Substitutions in an antibody Fv against alanine–glyoxylate transaminase

The target, a bacterial alanine–glyoxylate transaminase: MDQNGEHLFTGLRELRERHRLIGDVRGSGLMIGCELVTDIGTRQPATQQTAQLIQLCRERGVLIGKGGVDGSVLRIKPPYCITRDDADQILQAIDESLTGLEAVV

The starting Fv, with VH and VL each numbered sequentially: VH: EVQLVESGGGLIQPGGSLRLSCSASEFTFSDYPMTWVRQAPGKGLEWVSIIVPGGIAEYADSVKGRFSISRDDSRNTLYLQMNSLRAEDTAVYYCARKKDYIENDNWIAYLDIWGQGTMVTVSS VL: QSALTQPPSASGSPGQSVTISCTGTRSDPGDYDYISWYQQHPGKAPKLIISEYSKRASGVPARFSGSKSGNRASLTVSGLQTEDEADYYCSSTAFGTDGQVFGTGTKVTVL

Here is the predicted structure of the unmutated complex.
Amino acid sequence: MDQNGEHLFTGLRELRERHRLIGDVRGSGLMIGCELVTDIGTRQPATQQTAQLIQLCRERGVLIGKGGVDGSVLRIKPPYCITRDDADQILQAIDESLTGLEAVV
Amino acid sequence: EVQLVESGGGLIQPGGSLRLSCSASEFTFSDYPMTWVRQAPGKGLEWVSIIVPGGIAEYADSVKGRFSISRDDSRNTLYLQMNSLRAEDTAVYYCARKKDYIENDNWIAYLDIWGQGTMVTVSS
Amino acid sequence: QSALTQPPSASGSPGQSVTISCTGTRSDPGDYDYISWYQQHPGKAPKLIISEYSKRASGVPARFSGSKSGNRASLTVSGLQTEDEADYYCSSTAFGTDGQVFGTGTKVTVL
């Protein structure tokens, strides 16, 4: 349970290295916040891309919420009894959806 | 009616220990994150700790290492073990139910049910 | 690092309106989620009155309303009544945690 939440958190931080939209990833317990930005230097909030990402993840069977003042923070709170396969499914959905969004730009 | 009732408060000397209990009724306790919030006399509300279903806990920096939150889902009871108590821990301690969910893509969270509180006084 | 600042007090006569601000910093865009508001009468537990910036909790009179502009949330009590005299707190979840942040609190006095 805690190990699988750590796996999810670590995987999201690794996705940051491949996806310029990910500006920051923070986590505590099973709650993970993933900030999306259109520019790392200015930290311009990626409000539209966040809404689009949530829709793409939903189409892949993964439900993610958003928060933050500008609606540019993904709130990723997996089931309390998350499995390793659940964590990998979430990571794959986010990775594929971000790839799709970045290709359009 | 959904209800939370705290107990276990009292007068204790600095360095002492107390264990608070919060008895829950009329809801599926095991489904909800549960929170402790305290309020020093004449002061504002301060979050203390949360425990989610499954037992993962988080703490405010001011209590880390001294306080331990736990839950017994079979007894519908939340606990706060308070060790190494200090004068600044003097407060009314409330338990509260956290409700969180996604609606229209927004992650929403708030404390919807509160107990009436139990007073902890740490004094020499 | 998150902080929610409220005025320490506000006052109005019966029938008037009082507006309370809840302001966070914008140093980190994820510092706050949606704001909720709590009412606390003297000697009583807090009670949820507004969630999601503007959604009234069940049984809360329509004279309580909430709004948002940027990093500022506002609670307005219109048609002020003597029973509205209480302390009011805003609250949000901090970035990357299940923990809560409470505002500094506002004492509303009905004159």

All structures and binding outcomes here are computed predictions, not measurements.

1. Is phenylalanine in place of VL Arg26, with arginine in place of VL Tyr32, a predicted gain, loss or neutral change? A large loss. Arg26 forms a salt bridge with target Asp70, which phenylalanine cannot make, and Tyr32 bonds backbone to backbone with target Gly68. The variant has no reliable pose to examine. The parent sequence, always the best design so far, stays unchanged.

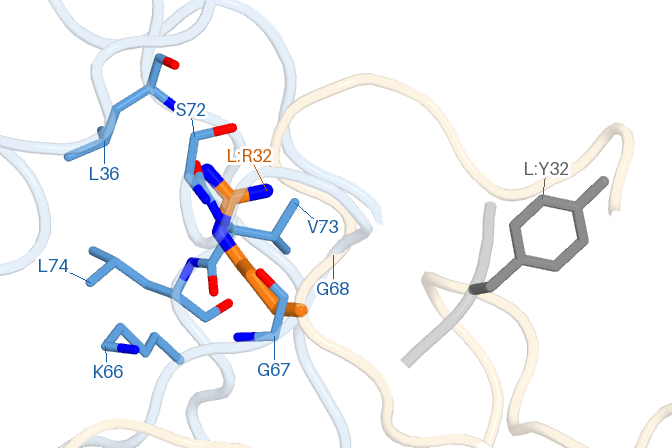
Arginine in place of VL Tyr32, overlaid on the earlier pose near target Lys66, Gly67 and Gly68, with the old side chain gray, the new orange and target residues blue. Dashes in these pictures mark polar contacts in a single prediction; the text goes by what most predictions agree on, which may be fewer bonds.

2. Is a colleague right that glycine in place of VH Asp105, with glutamate in place of VL Asp33, weakens predicted binding? Yes, greatly, and the pose becomes uncertain. Asp105 pairs with target Arg58, and Asp33 with target Arg75. Glycine removes one charge and glutamate extends the other, so either pairing may suffer.

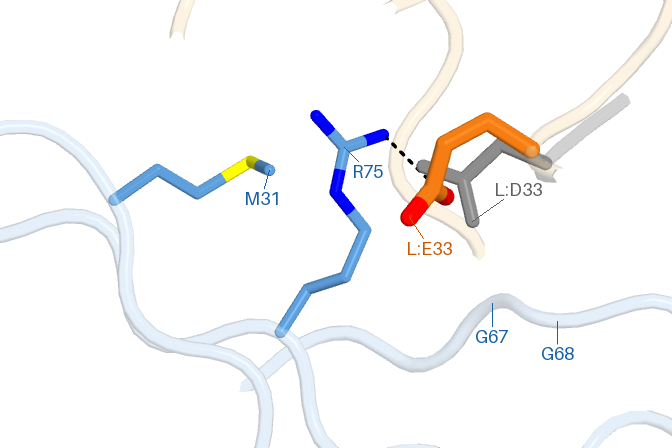
Glutamate in place of VL Asp33, near target Gly68 and Arg75.

3. How is modelled binding affected by arginine in place of VH Gly54 and asparagine in place of VL Asp28? Very negatively, with no dependable placement. Gly54 only grazes target Met1, and arginine may be too bulky there. Asparagine would ease repulsion from target Asp24 and Glu35 but forfeit the salt bridge to target Arg26.

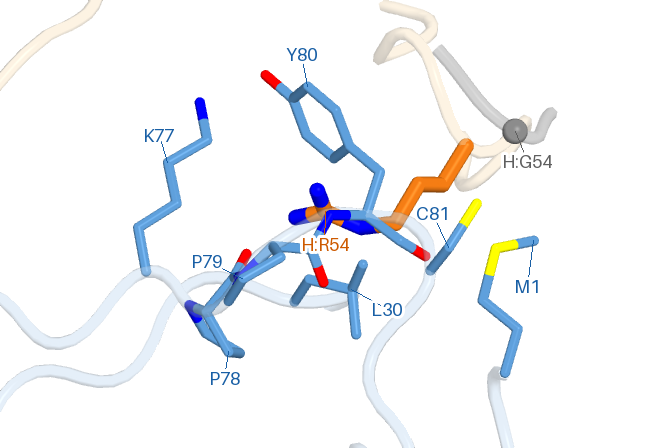
Arginine in place of VH Gly54, overlaid on the earlier pose near target Met1 and Tyr80.

4. Does tyrosine in place of VH Trp107, with tryptophan in place of VL Phe95, count as a predicted gain, loss or neither? A gain, giving a new parent sequence. Tyrosine, in CDR-H3, leaves target Lys77 but still rests on target Met31 and Arg75 and bonds to the Lys66 backbone. In CDR-L3, tryptophan retains target Arg26, Gly33 and Val73 and adds Asp24, Glu35 and Arg75. Its broader ring plausibly covers these strands better, although VL Asp28 loses its salt bridge.

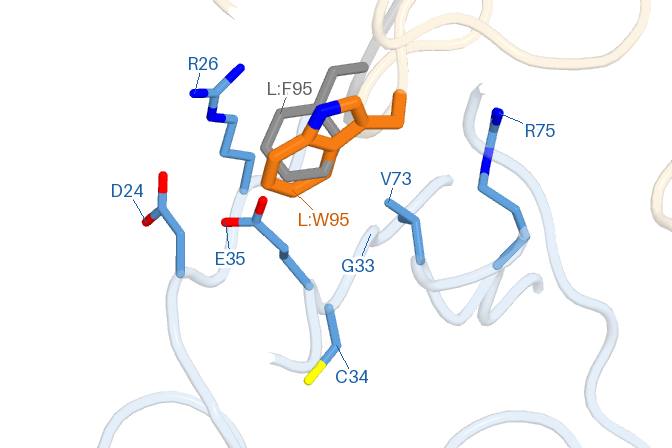
Tryptophan in place of VL Phe95, near target Asp24, Arg26, Glu35 and Val73.

5. Would aspartate in place of VH Pro33, with glutamate in place of VH Ile56, weaken modelled binding, as a colleague suspects? No, it strengthens it, and both are kept. Proline scarcely reaches target Lys77, whereas aspartate forms a salt bridge with it. Glutamate trades packing on target Gly29 and Leu30 for Met1 and Asp2, hydrogen-bonding to the Asp2 backbone. These polar contacts may outweigh the repulsion from Asp2's charge.

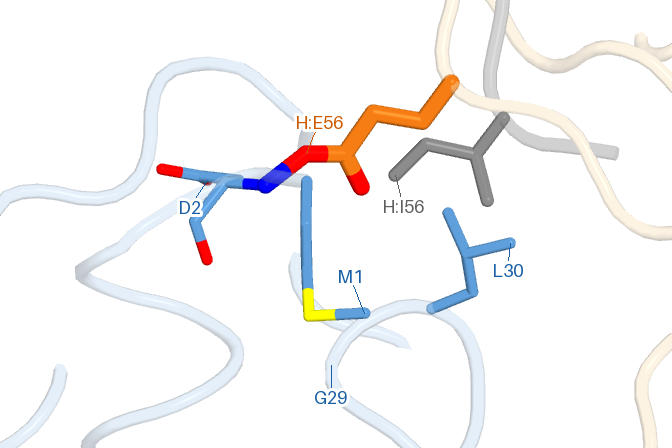
Glutamate in place of VH Ile56, near target Met1, Asp2 and Leu30.

6. What happens to predicted binding with tryptophan in place of VH Asp33 and tyrosine in place of VL Gly96? It weakens. Tyrosine gains packing on target Arg26 and a backbone bond to target Ser28. Tryptophan lies against target Lys77 without balancing its charge, and VL Asp98 also loses its bridge there, which may cost more than the packing returns.

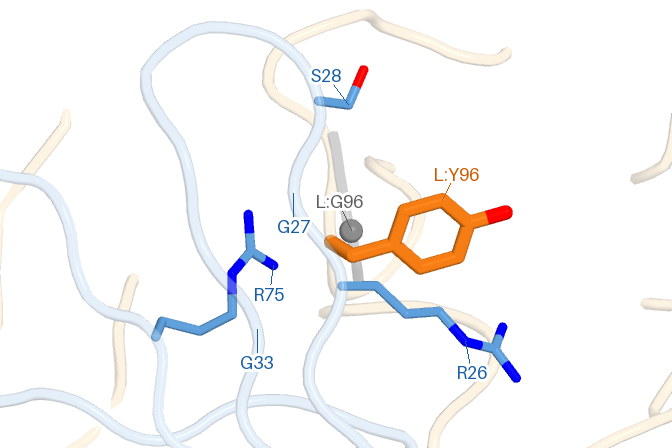
Tyrosine in place of VL Gly96, near target Arg26 and Ser28.

7. Is serine in place of VH Tyr107, with glutamate in place of VL Pro29, an expected gain, loss or tie? A loss. Serine keeps the backbone bond to target Lys66 but gives up target Met31, suggesting that a ring fills this space better. Glutamate adds a backbone hydrogen bond to target Arg26, where proline has no lasting contact.

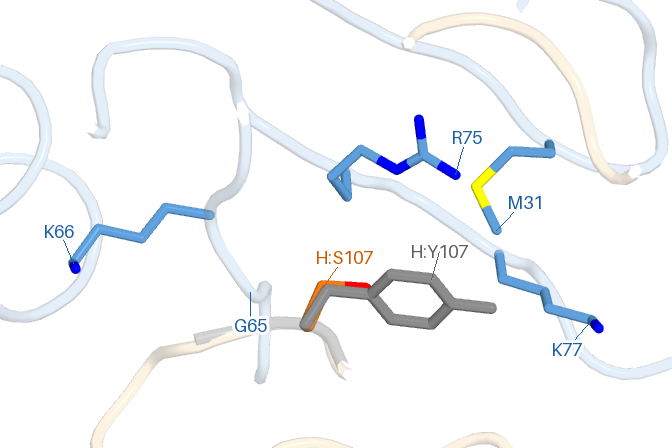
Serine in place of VH Tyr107, near target Met31, Lys66 and Arg75.

8. Is it true, as a colleague thinks, that tyrosines in place of VH Asp105 and VL Thr93 lower predicted affinity? Yes, sharply. Tyr105 lies against target Ile54 and Arg58 and hydrogen-bonds to Gln55, while Tyr93 reaches target Met31. Neither replaces the salt bridge to Arg58, whose loss is a likely cause.

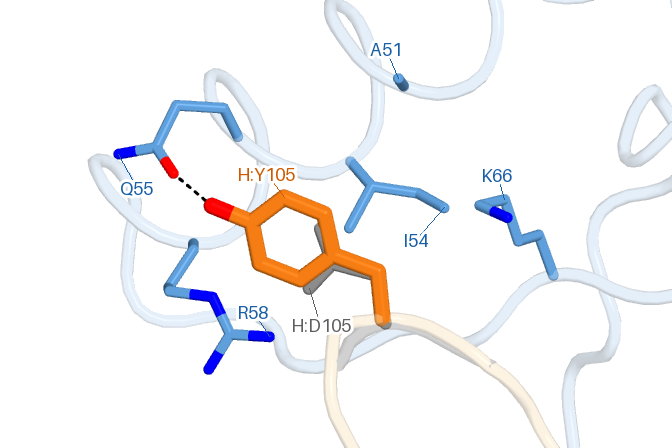
Tyrosine in place of VH Asp105, near target Ile54, Gln55 and Arg58.

9. How does modelled binding respond to proline in place of VL Ala94 and glycine in place of VL Thr97? Positively, and this becomes the parent sequence. Both positions keep their backbone bonds to target Arg75. VL Trp95 regains packing on Arg75 and VL Gly96 bonds to the backbone of target Gly27, though VL Asp98 loses its bridge to target Lys77. A rigid proline and a flexible glycine may together seat CDR-L3 better.

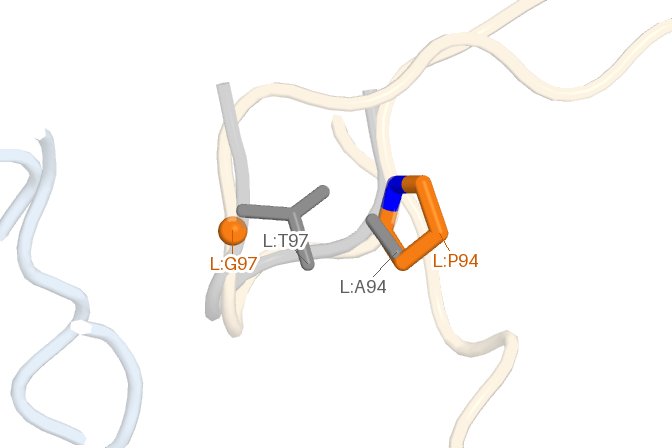
Proline in place of VL Ala94 and glycine in place of VL Thr97, with no target residue near enough to draw.

10. Is asparagine in place of VH Gly54, with glutamate in place of VH Asn106, a predicted gain, loss or neutral change? A loss. Asn54 packs against target Tyr80, which glycine only brushes. Glu106 touches target Lys66 but lacks the hydrogen bond that asparagine makes, so an opposite charge alone seems insufficient.

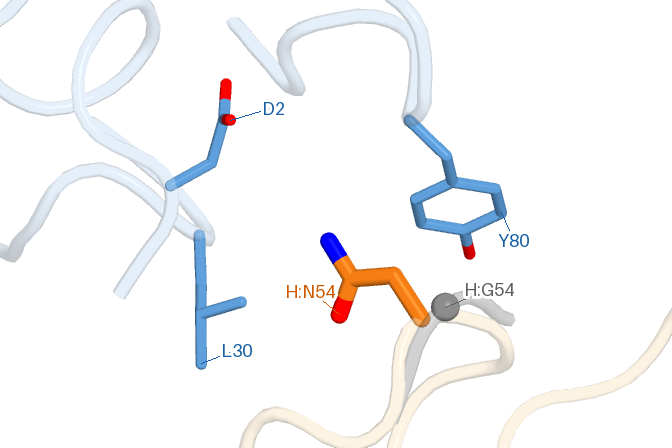
Asparagine in place of VH Gly54, near target Leu30 and Tyr80.

11. Does tryptophan in place of VH Tyr107, with phenylalanine in place of VL Trp95, reduce modelled affinity, as a colleague believes? Yes. This reverses step 4. Trp107 exchanges target Gly65 for Lys77, while Phe95 covers much the same strands but loses both its packing and its backbone bond to target Arg75. That looser hold may explain the decline.

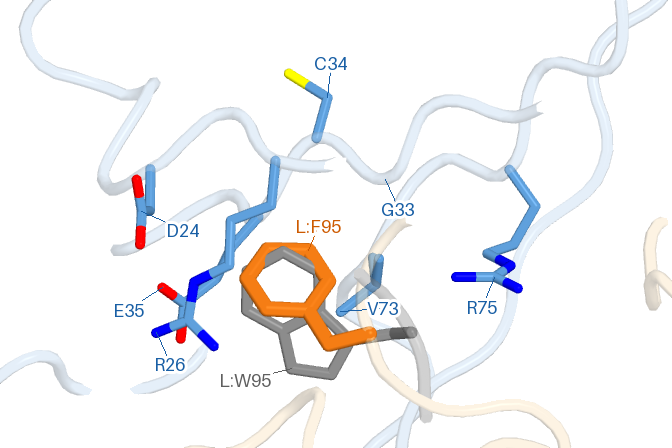
Phenylalanine in place of VL Trp95, near target Arg26, Val73 and Arg75.

12. How is predicted binding affected by glutamine in place of VH Gly54 and arginine in place of VL Gly97? Negatively. Glutamine gains contact with target Tyr80, but the backbone bonds from VL positions 95 and 97 to target Arg75 disappear. A long, positive side chain near Arg75 may unsettle the loop.

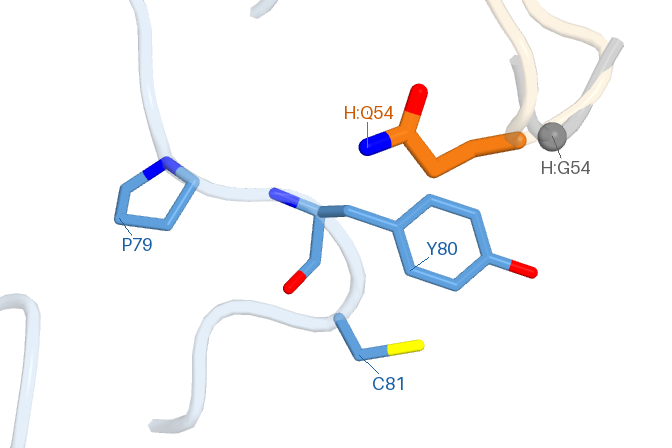
Glutamine in place of VH Gly54, near target Pro79 and Tyr80.

13. Would leucine in place of VH Val52, with serine in place of VH Pro53, be an expected gain, loss or tie? A loss. Valine packs on target Leu30, whereas leucine hardly meets it, and VH Glu58 loses that contact too. Serine, like proline, only skims target Tyr80. Altered branching or lost rigidity could be shifting CDR-H2.

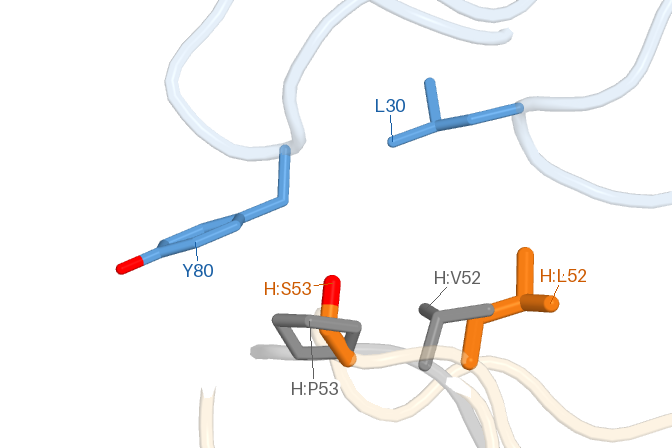
Leucine in place of VH Val52 and serine in place of VH Pro53, near target Leu30 and Tyr80.

14. Is a colleague correct that valine in place of VH Gly54, with glycine in place of VH Asn106, weakens predicted binding? Yes. Valine adds packing on target Tyr80, but glycine has no side chain to hydrogen-bond with target Lys66. As in step 10, either losing that bond or losing Gly54's backbone freedom could be responsible.

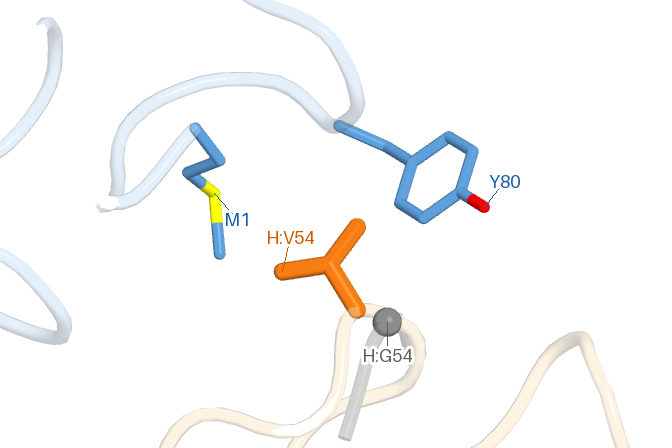
Valine in place of VH Gly54, near target Met1 and Tyr80.

15. What becomes of modelled binding with serine in place of VH Asp105 and aspartate in place of VL Trp95? It falls steeply. The pose shifts and neither position holds a stable contact. Serine cannot form the salt bridge to target Arg58, and aspartate puts a small acid where a ring lay against target Asp24 and Glu35, plausibly removing anchors on both chains.

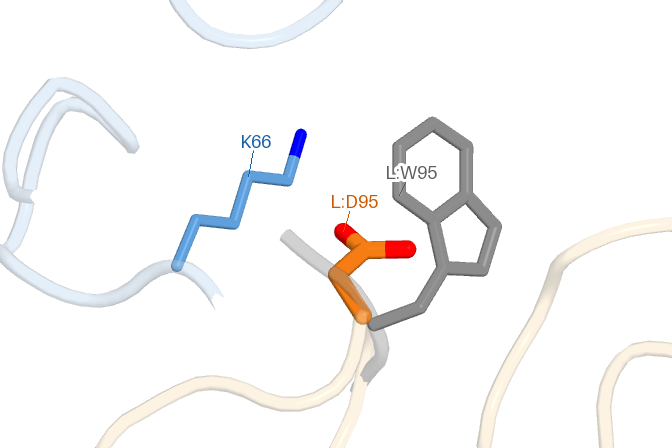
Aspartate in place of VL Trp95, with the old binder overlaid on the new pose and target Lys66 drawn.

16. Is isoleucine in place of VH Val52, with tryptophan in place of VH Tyr107, a predicted gain, loss or neutral change? A loss. Isoleucine still meets target Leu30, tryptophan keeps tyrosine's contacts, and VL Asp98 regains its bridge to target Lys77. The contacts do not explain this result.

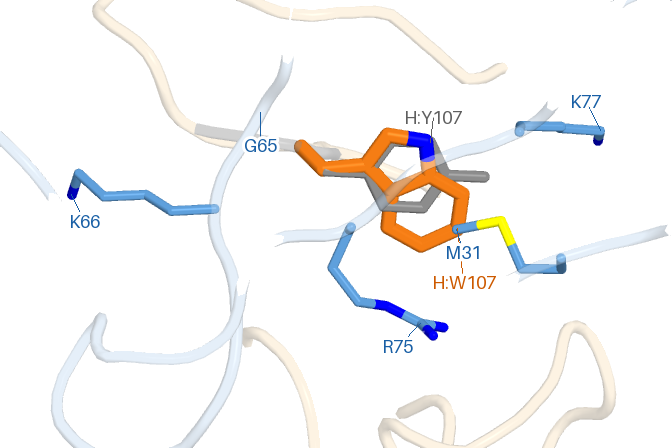
Tryptophan in place of VH Tyr107, near target Met31, Gly65 and Arg75.

The best design carries the substitutions of steps 4, 5 and 9 and is predicted to bind far better than the starting Fv: VH: EVQLVESGGGLIQPGGSLRLSCSASEFTFSDYDMTWVRQAPGKGLEWVSIIVPGGEAEYADSVKGRFSISRDDSRNTLYLQMNSLRAEDTAVYYCARKKDYIENDNYIAYLDIWGQGTMVTVSS VL: QSALTQPPSASGSPGQSVTISCTGTRSDPGDYDYISWYQQHPGKAPKLIISEYSKRASGVPARFSGSKSGNRASLTVSGLQTEDEADYYCSSTPWGGDGQVFGTGTKVTVL

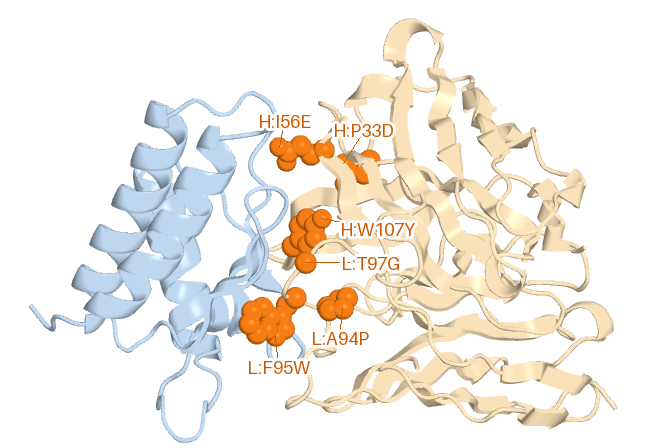
The final complex, with the target pale blue, the binder pale orange and the changed side chains as orange spheres.

Because substitutions come in pairs, preferences at single positions are inferences. In VH, the predictions favor acids facing the target's basic residues: Asp105 for Arg58, and Asp33 and Asp100 for Lys77. They also favor the amide of VH Asn106 bonding to target Lys66 and the ring of VH Tyr107 over target Met31 and Arg75. Hydrophobic VH Ile102 rests on target Leu63 to Gly65, while compact VH Val52 and acidic VH Glu56 meet target Leu30 and Asp2, respectively.

In VL, the predictions favor Asp33 paired with target Arg75, a broad Trp95 across the target's strands, and Pro94, Gly96 and Gly97 presenting backbone to target Arg75 and Gly27.

They disfavor removing the charge at VH 105, shrinking the ring at VL 95, and replacing VH Gly54 or the CDR-L3 glycines with larger residues. Extra packing on target Tyr80 never accompanies a predicted gain.